# Mutating a helical minibinder against an Acetatifactor cellulose-binding protein

The binder covered a surface made mostly of beta strands, with loops at its edge, where exposed aromatic rings lay among small polar and acidic side chains. This surface belonged to a cellulose binding domain-containing protein from an uncultured Acetatifactor sp., and the sequence used may be just one domain of it. All structures and outcomes here came from computational models, and none was checked by experiment.

Target sequence: MVTAKVVTSWESGGATYFQYDLTLSNETDTRQDGWTIRLTFSSDITLQNGWNGNYEVNGNVLTISSMDYNAKIEKGGSVDDVGFVIQTDADCTLGN

Starting binder, 87 residues: GRLYTIDEVIEMFARLQKVMQKHLSPESFRSFIRFQKRFLERYARRGGEVSEEELERDFTEILRYVSLREINSDLLDELMEVFFRLR

A model of the two together, with the target as the first chain:
């Protein structure tokens, strides 16, 4: 399960920015070893920085995959320090 | 002193992050990320530009929490390279 939270937002030079923090929870019966997340926004985004994951942008879709050090999520465990900053249109929202 | 836009700060942080990830243990790197996020949140909340003096103070605070055993000449050389490129 993925929970996404806007931590802060700001405007600079006519552009809008959002910081998102993610929590990834393993709600299955087995240890997860490797994960991939796809986030679809209401409009195209530009990735300014992302941490604790491998990031790829395709238009309005941000794909995030595990690092070696956070790929294993024990049963009932979570990873809570994945996050990123994106530049967007002012009214851009995360779908889902 | 010199002033930086938030865009320049984010680019600097991305470069520092790559250097830190290369040299620090995962635990220390995650601590670096927590400090970097806290500073970005402060800058964003305030708005405007960030002074060189404020960036120096904030980065010095981060270094206090990095283990001395993880700080070596290669790390210091790469850090200086990042800071000199932005000047």
């Amino acid at each position: 399960m993925v929970t996404a939270k806007v931590v802060t937002s700001w405007e600079s030079g006519g552009a809008t920015y959002f910081q998102y923090d993610l929590t990834l929870s393993n709600e299955t019966d087995t240890r997860q070893d490797g994960w991939t997340i796809r986030l679809t926004f209401s409009s195209d985004i530009t990735l300014q920085n992302g941490w604790n994951g491998n990031y790829e942008v395709n238009g309005n879709v941000l794909t995030i995959s595990s690092m070696d050090y956070n790929a294993k999520i024990e049963k009932g465990g979570s990873v809570d320090d994945v996050g990123f900053v994106i530049q967007t249109d002012a009214d851009c929202t995360l779908g889902n | 002193g010199r002033l930086y836009t938030i865009d320049e700060v984010i680019e600097m942080f991305a470069r520092l992050q790559k250097v830190m990830q290369k040299h620090l243990s995962p635990e220390s790197f995650r601590s670096f990320i927590r400090f970097q996020k806290r500073f970005l949140e402060r800058y964003a909340r305030r708005g405007g530009e960030v002074s060189e003096e404020e960036l120096e103070r904030d980065f010095t605070e981060i270094l206090r929490y990095v283990s001395l055993r993880e700080i070596n000449s290669d790390l210091l050389d790469e850090l200086m390279e990042v800071f000199f490129r932005l000047r």

In the starting model, binder Ile6, Ile10, Leu40 and Ala44 gathered around target Trp10. Binder Ile33 and Lys37 lay against target Trp51, and binder Gln17 hydrogen-bonded to the target's Asn49 and Gly50 backbone. Each step introduced binder mutations into the reference, the best design so far, and was compared with it.

## Step 1: Q17S+F29L+E41M

Q17S+F29L+E41M gave a large predicted loss. Gln17, in helix 1, had hydrogen-bonded to target Asn49 and Gly50, which the shorter serine might not reach. In helix 2, Phe29 had grazed target Asn52 and Tyr69, and Glu41 had rested on target Val7. The variant could not be placed reliably on the target, and no single mutation could be blamed.

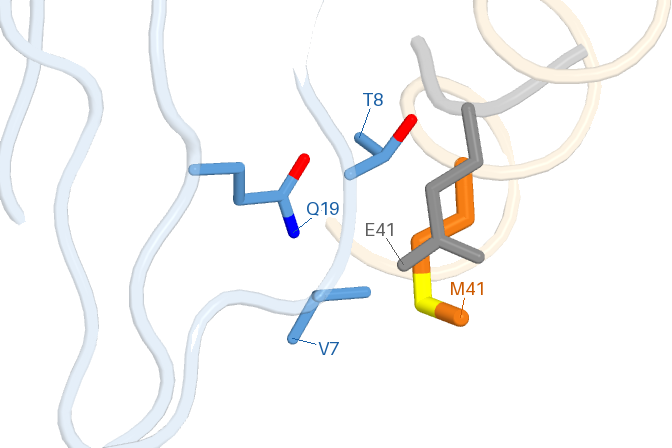
E41M near target Val7, Thr8 and Gln19, with the old side chain gray, the new one orange and target residues blue, as in all close-ups. Throughout, dashed lines are the polar contacts of just the one model drawn; some don't hold up in repeat predictions, and the text doesn't count them.

## Step 2: D7P

D7P scored below the reference. Asp7, in helix 1, had only brushed target Ser12 and Tyr17, whereas proline sat against both. Proline is rigid and has no side-chain hydrogen-bonding group, but the contacts themselves did not explain the result.

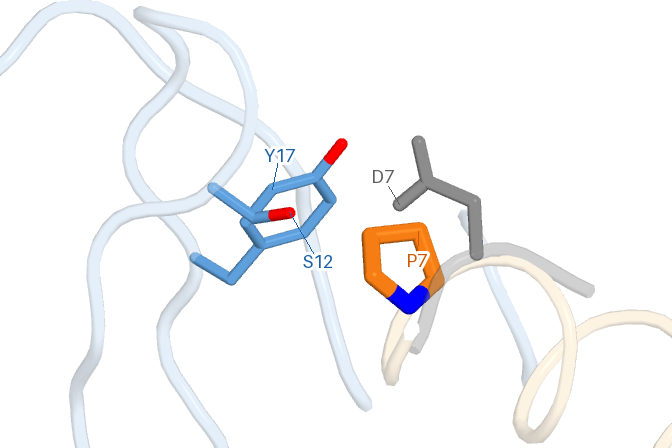
D7P beside target Ser12 and Tyr17.

## Step 3: A14K+Q21L+R30Y

A14K+Q21L+R30Y was a much poorer predicted binder. Ala14 had fitted against target Asn49, Gln21 had skimmed target Met67, and Arg30 had lain along target Tyr69 while forming a salt bridge with target Asp81. No trustworthy complex emerged. Crowding by lysine or the lack of a charge on tyrosine could each have contributed.

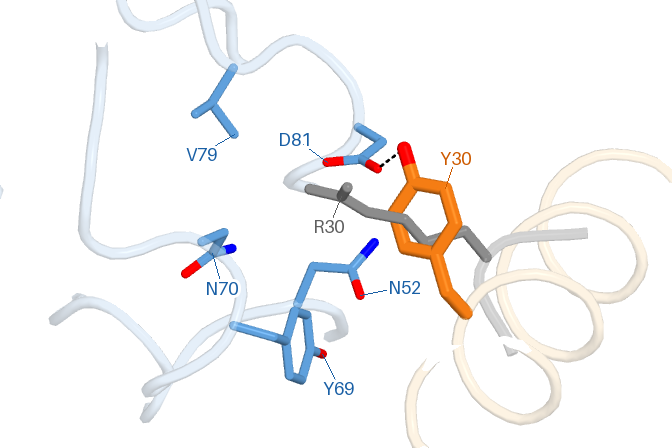
R30Y near target Asn52, Tyr69 and Asp81.

## Step 4: A14H+Q21T+K37L

A14H+Q21T+K37L was predicted to weaken binding sharply, and its placement was uncertain. It again enlarged Ala14 beside target Asn49 and replaced Gln21 near target Met67. Lys37 had both covered target Trp51 and formed a salt bridge with target Asp21. Leucine can offer a hydrophobic surface but no charge, though its share of the loss was not isolated.

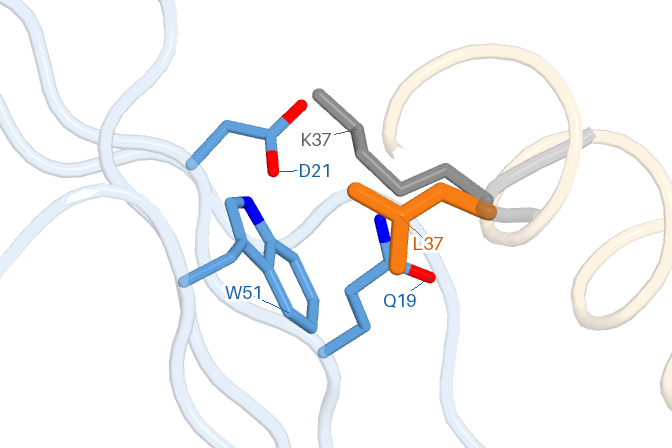
K37L, laid onto the reference pose, with target Gln19, Asp21 and Trp51.

## Step 5: I10V

I10V produced a predicted gain and became the reference. Ile10, in helix 1, had contacted target Trp10 and Gln48. Valine kept both contacts and also met target Val85. Being one carbon smaller but still branched and hydrophobic, it may have let the helix settle more snugly against the strands.

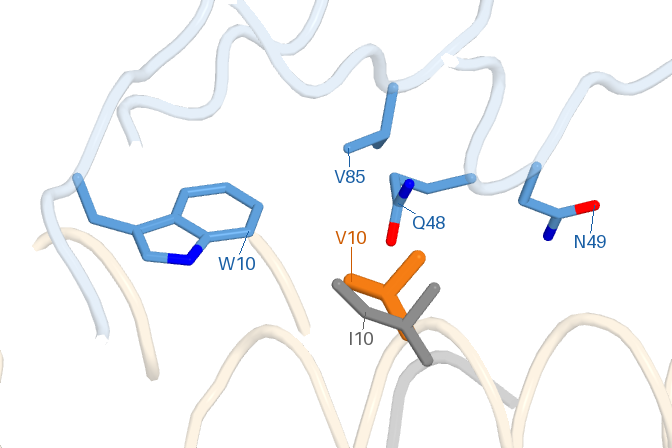
I10V among target Trp10, Gln48, Asn49 and Val85.

## Step 6: Q17Y

Q17Y scored far below the new reference. Gln17 had hydrogen-bonded to target Asn49 and the backbone of Gly50, and in this reference it also leaned on target Trp51. With tyrosine, the model found no dependable arrangement. A rigid ring probably could not reproduce the reach of a flexible amide that both donates and accepts hydrogen bonds.

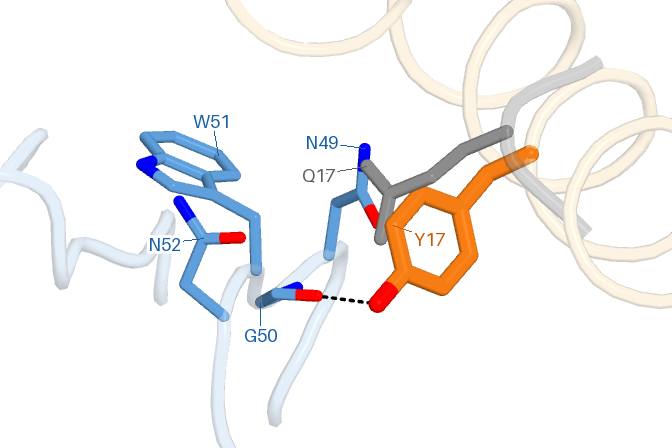
Q17Y beside target Asn49, Gly50 and Trp51.

## Step 7: I6M

With I6M, the design was expected to be a weaker binder. Both isoleucine and methionine touched target Trp10 from helix 1, so no lost contact accounted for the difference. The compact, branched isoleucine may simply have matched the ring better than a longer, more flexible chain.

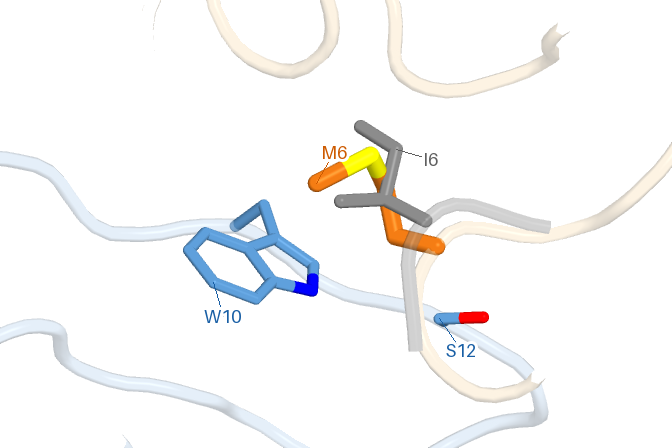
I6M next to target Trp10 and Ser12.

## Step 8: I33A

I33A led to a predicted loss. Alanine still reached target Trp51 from helix 2, as isoleucine had. Binder Gln17 lost touch with that ring while binder Leu40 gained it. Binder Gln36 also hydrogen-bonded to target Asn49, and binder Lys37 pressed closer to target Asp21. These adjustments apparently did not make up for covering a tryptophan with only a methyl group.

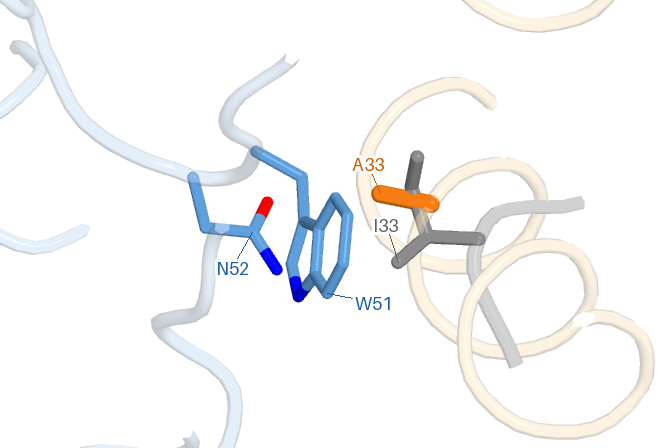
I33A beside target Trp51 and Asn52.

## Step 9: P26R

P26R scored about level with the reference and was not kept. Pro26, in helix 2, had touched target Tyr69 in the starting model but made no consistent contact in this reference. Arginine reached that loop tyrosine, and binder Asp7 gained a hydrogen bond to target Tyr17, while binder Gln17 slipped off target Trp51. The changes may have offset one another.

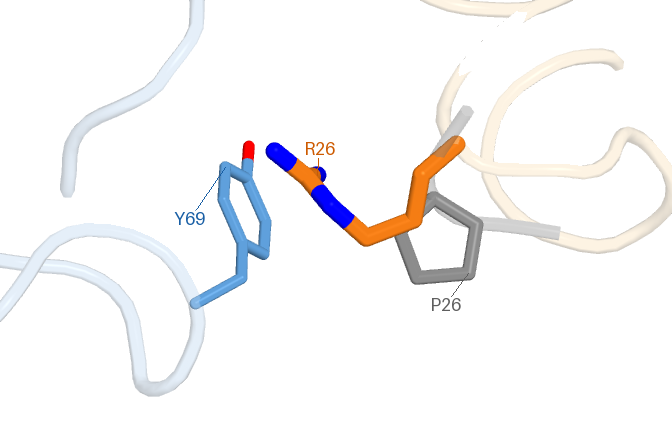
P26R near target Tyr69.

## Step 10: V10M

V10M was a poorer predicted binder. Methionine met the same target residues as valine: Trp10, Gln48 and Val85. Since isoleucine had also done less well than valine, the likely issue was size and shape within a confined space.

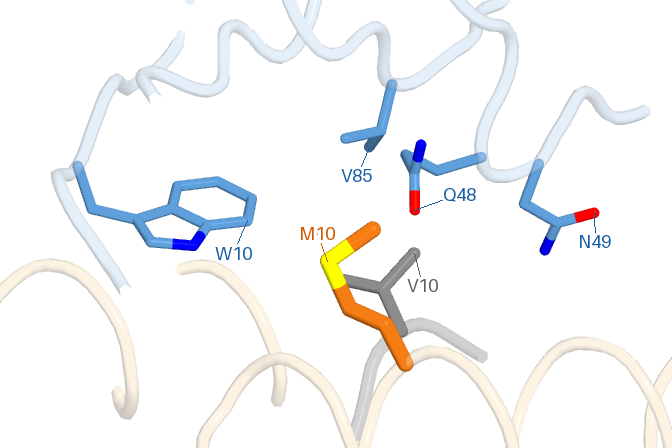
V10M among target Trp10, Gln48, Asn49 and Val85.

## Step 11: I6F+Q17M+K37M

A large predicted loss followed I6F+Q17M+K37M, with no reliable binding geometry. Phenylalanine added bulk where Ile6 had met target Trp10. The methionines could replace neither the hydrogen bonds from Gln17 to target Asn49 and Gly50 nor the salt bridge from Lys37 to target Asp21. Any of these changes could have been responsible.

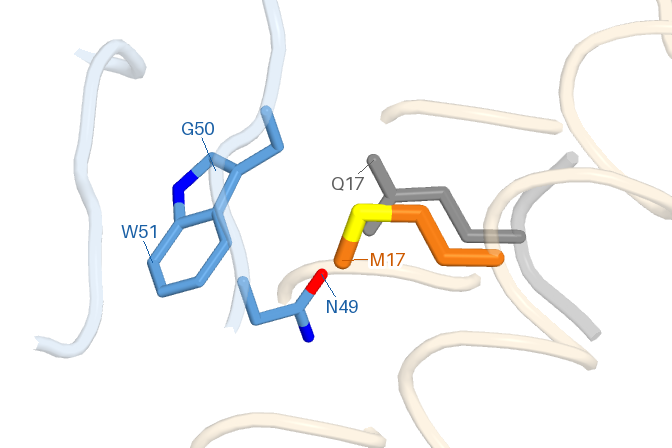
Q17M beside target Asn49, Gly50 and Trp51.

## Step 12: V10R

V10R was predicted to weaken binding greatly. Valine had nestled among target Trp10, Gln48 and Val85, but the arginine variant could not be positioned with confidence. A long, charged side chain probably fitted badly in this tight, largely nonpolar spot.

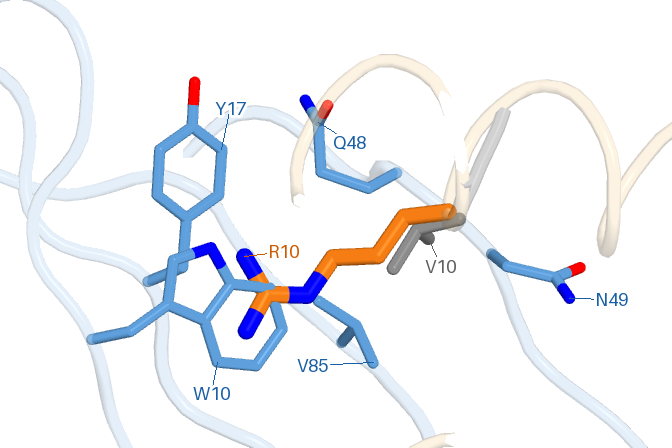
V10R, laid onto the reference pose, with target Trp10, Gln48 and Val85.

## Step 13: F29W

F29W left predicted binding essentially unchanged, and the reference stayed. Where Phe29 had just grazed target Asn52 and Tyr69, tryptophan, whose ring carries an NH, hydrogen-bonded to Asn52. Binder Gln21 also gained a hydrogen bond to target Tyr69. However, binder Gln17 and Ala44 lost contact with target Trp51 and Trp10, respectively, which may have cancelled any benefit.

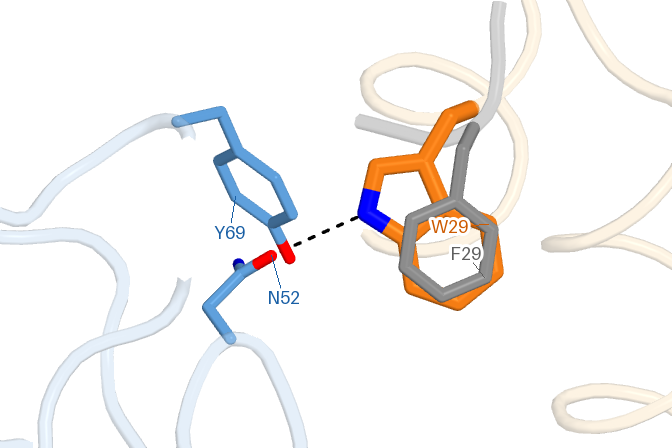
F29W near target Asn52 and Tyr69.

## Step 14: I6V+Q21S+A44R

I6V+Q21S+A44R was expected to be a far weaker binder, and its position on the target was unresolved. Ile6 had touched target Trp10, Gln21 had skimmed target Met67, and Ala44 had sat against target Thr8 and Trp10. Shrinking one neighbour of Trp10 while greatly enlarging another may have spoiled the fit, but the effects could not be separated.

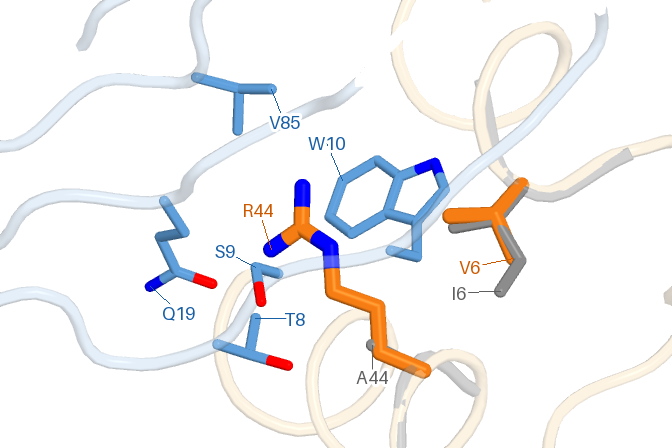
A44R and I6V, laid onto the reference pose, around target Thr8, Ser9 and Trp10.

## Step 15: E41D

E41D scored below the reference. Glu41 had rested on target Val7 and hydrogen-bonded to target Gln19, although it lay near the like charge of target Asp21. Aspartate kept only a glancing contact with Val7, and binder Ala44 came away from target Trp10. The shorter side chain may have given up useful reach while leaving a negative charge on the helix facing an acidic patch.

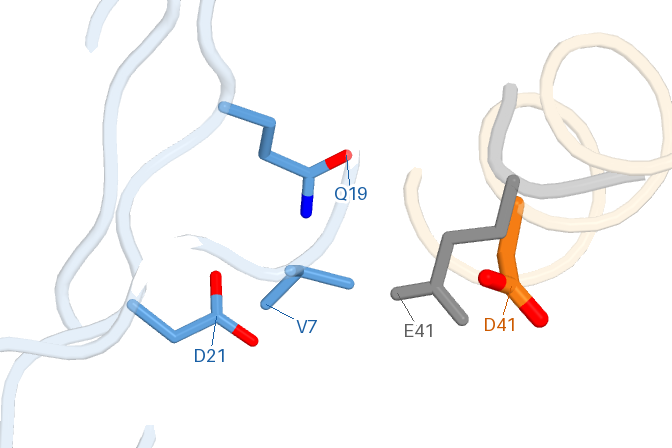
E41D near target Val7, Gln19 and Asp21.

## Step 16: I6D

I6D caused a large predicted loss. Unlike isoleucine against target Trp10, aspartate held no lasting contact, and the binder shifted. Binder Asp7 left target Ser12 and Tyr17 for target Trp10 and Glu11, binder Glu11 hydrogen-bonded to target Ser12, and binder Val10 lost target Gln48. A hydrophobic residue at position 6 seemed to help hold helix 1 in place.

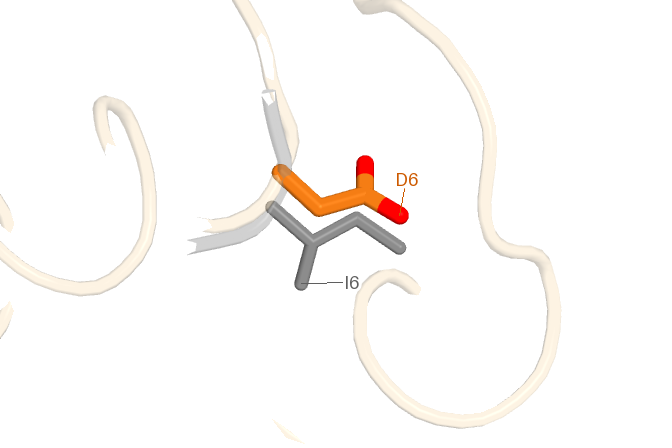
I6D, with the old binder laid onto the new pose and no target residue close enough to be drawn.

## Step 17: L40W

L40W was a much poorer predicted binder. Leu40 had lain against target Trp10 from helix 2, and the tryptophan variant yielded no credible complex. Although both side chains are hydrophobic, the broad double ring was probably too large for the space leucine had filled.

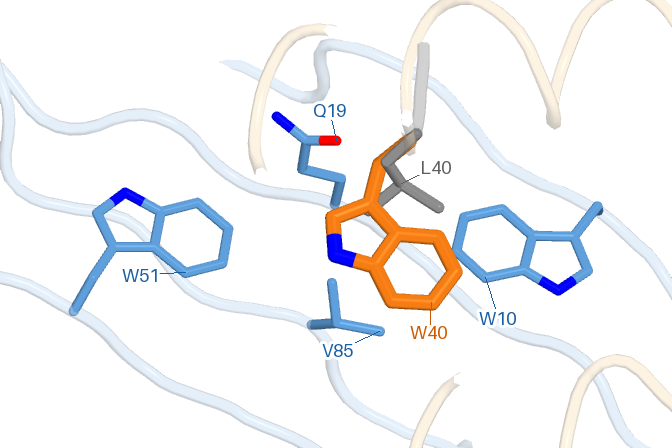
L40W among target Trp10, Gln19, Trp51 and Val85.

## Step 18: E41R

E41R made no clear difference to the prediction and was not kept. Arginine gave up the glutamate's contacts with target Val7 and Gln19 without forming steady ones of its own, and binder Ala44 again lost target Trp10. Removing the negative charge near target Asp21 may have compensated, which would fit the poorer result with aspartate.

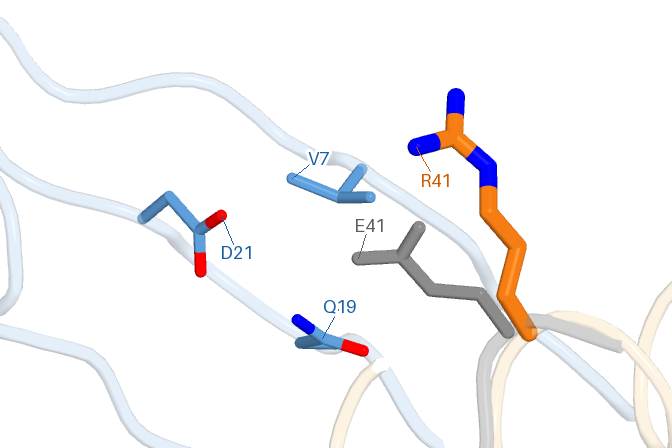
E41R near target Val7, Gln19 and Asp21.

## Step 19: D7P+P26R+E41K

D7P+P26R+E41K was predicted to strengthen binding and became the reference. Asp7 had hydrogen-bonded to target Ser12 and touched target Tyr17, and proline now lay against both. Arg26 reached target Tyr69, where Pro26 had had no steady partner. Lys41 only brushed target Val7 and Thr8, giving up the hydrogen bond to target Gln19 but removing the like-charge pairing with target Asp21. Binder Gln17 lost contact with target Trp51, and binder Ala44 with target Thr8.

No one mutation could take the credit. D7P alone had been a predicted loss, though on the starting design, P26R alone had been neutral, and E41K was never tried alone.

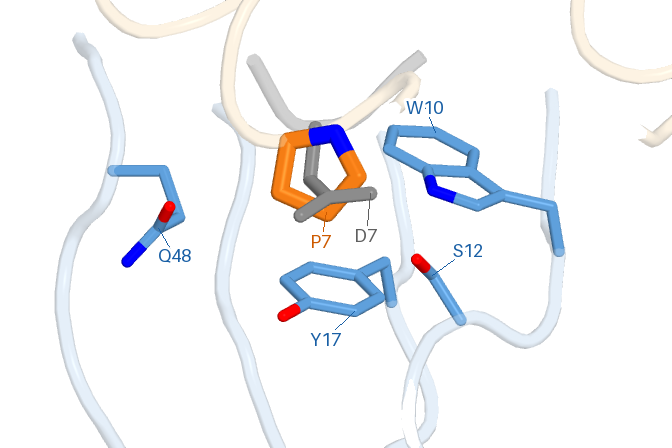
D7P with target Trp10, Ser12, Tyr17 and Gln48.

## The final design

The best design overall carried D7P+I10V+P26R+E41K. It scored above the starting binder, and its interface was predicted with confidence.

Final binder: GRLYTIPEVVEMFARLQKVMQKHLSRESFRSFIRFQKRFLKRYARRGGEVSEEELERDFTEILRYVSLREINSDLLDELMEVFFRLR

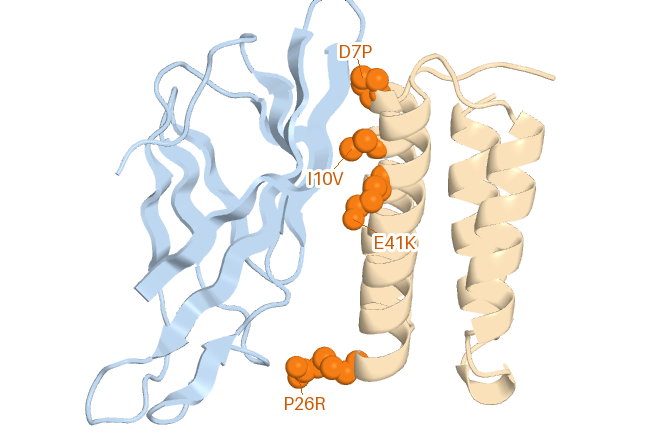
The whole final complex, with the target pale blue, the binder pale orange and side chains that differ from the start as orange spheres.

## What this target wants from a binder

The predictions favored closely sized hydrophobic side chains around the target's two interface tryptophans. Binder Ile6, Val10, Leu40 and Ala44 surrounded target Trp10. Valine did best of the residues tried at position 10, while methionine at 6 or 10, a charge at 6 or 10, and tryptophan at 40 all gave predicted losses. Against target Trp51, isoleucine at binder position 33 was preferred to alanine.

The models also favored keeping binder Gln17 for its hydrogen bonds to target Asn49 and the Gly50 backbone, with binder Gln36 also bonding to Asn49 in the final complex. Binder Ala14 beside target Asn49, and binder Lys37 lying over target Trp51 and pairing with target Asp21, appeared worth preserving, although they were changed only alongside other mutations.

The edges were more tolerant. Arginine at binder position 26 or 41 and tryptophan at 29 were each neutral, while aspartate at 41 was disfavored. Pro7, Arg26 and Lys41 were favored as a set, on a design that already had Val10. Overall, the predictions argued against added bulk or charge next to target Trp10, against replacing binder Gln17, and against assuming that a new contact alone makes a better design.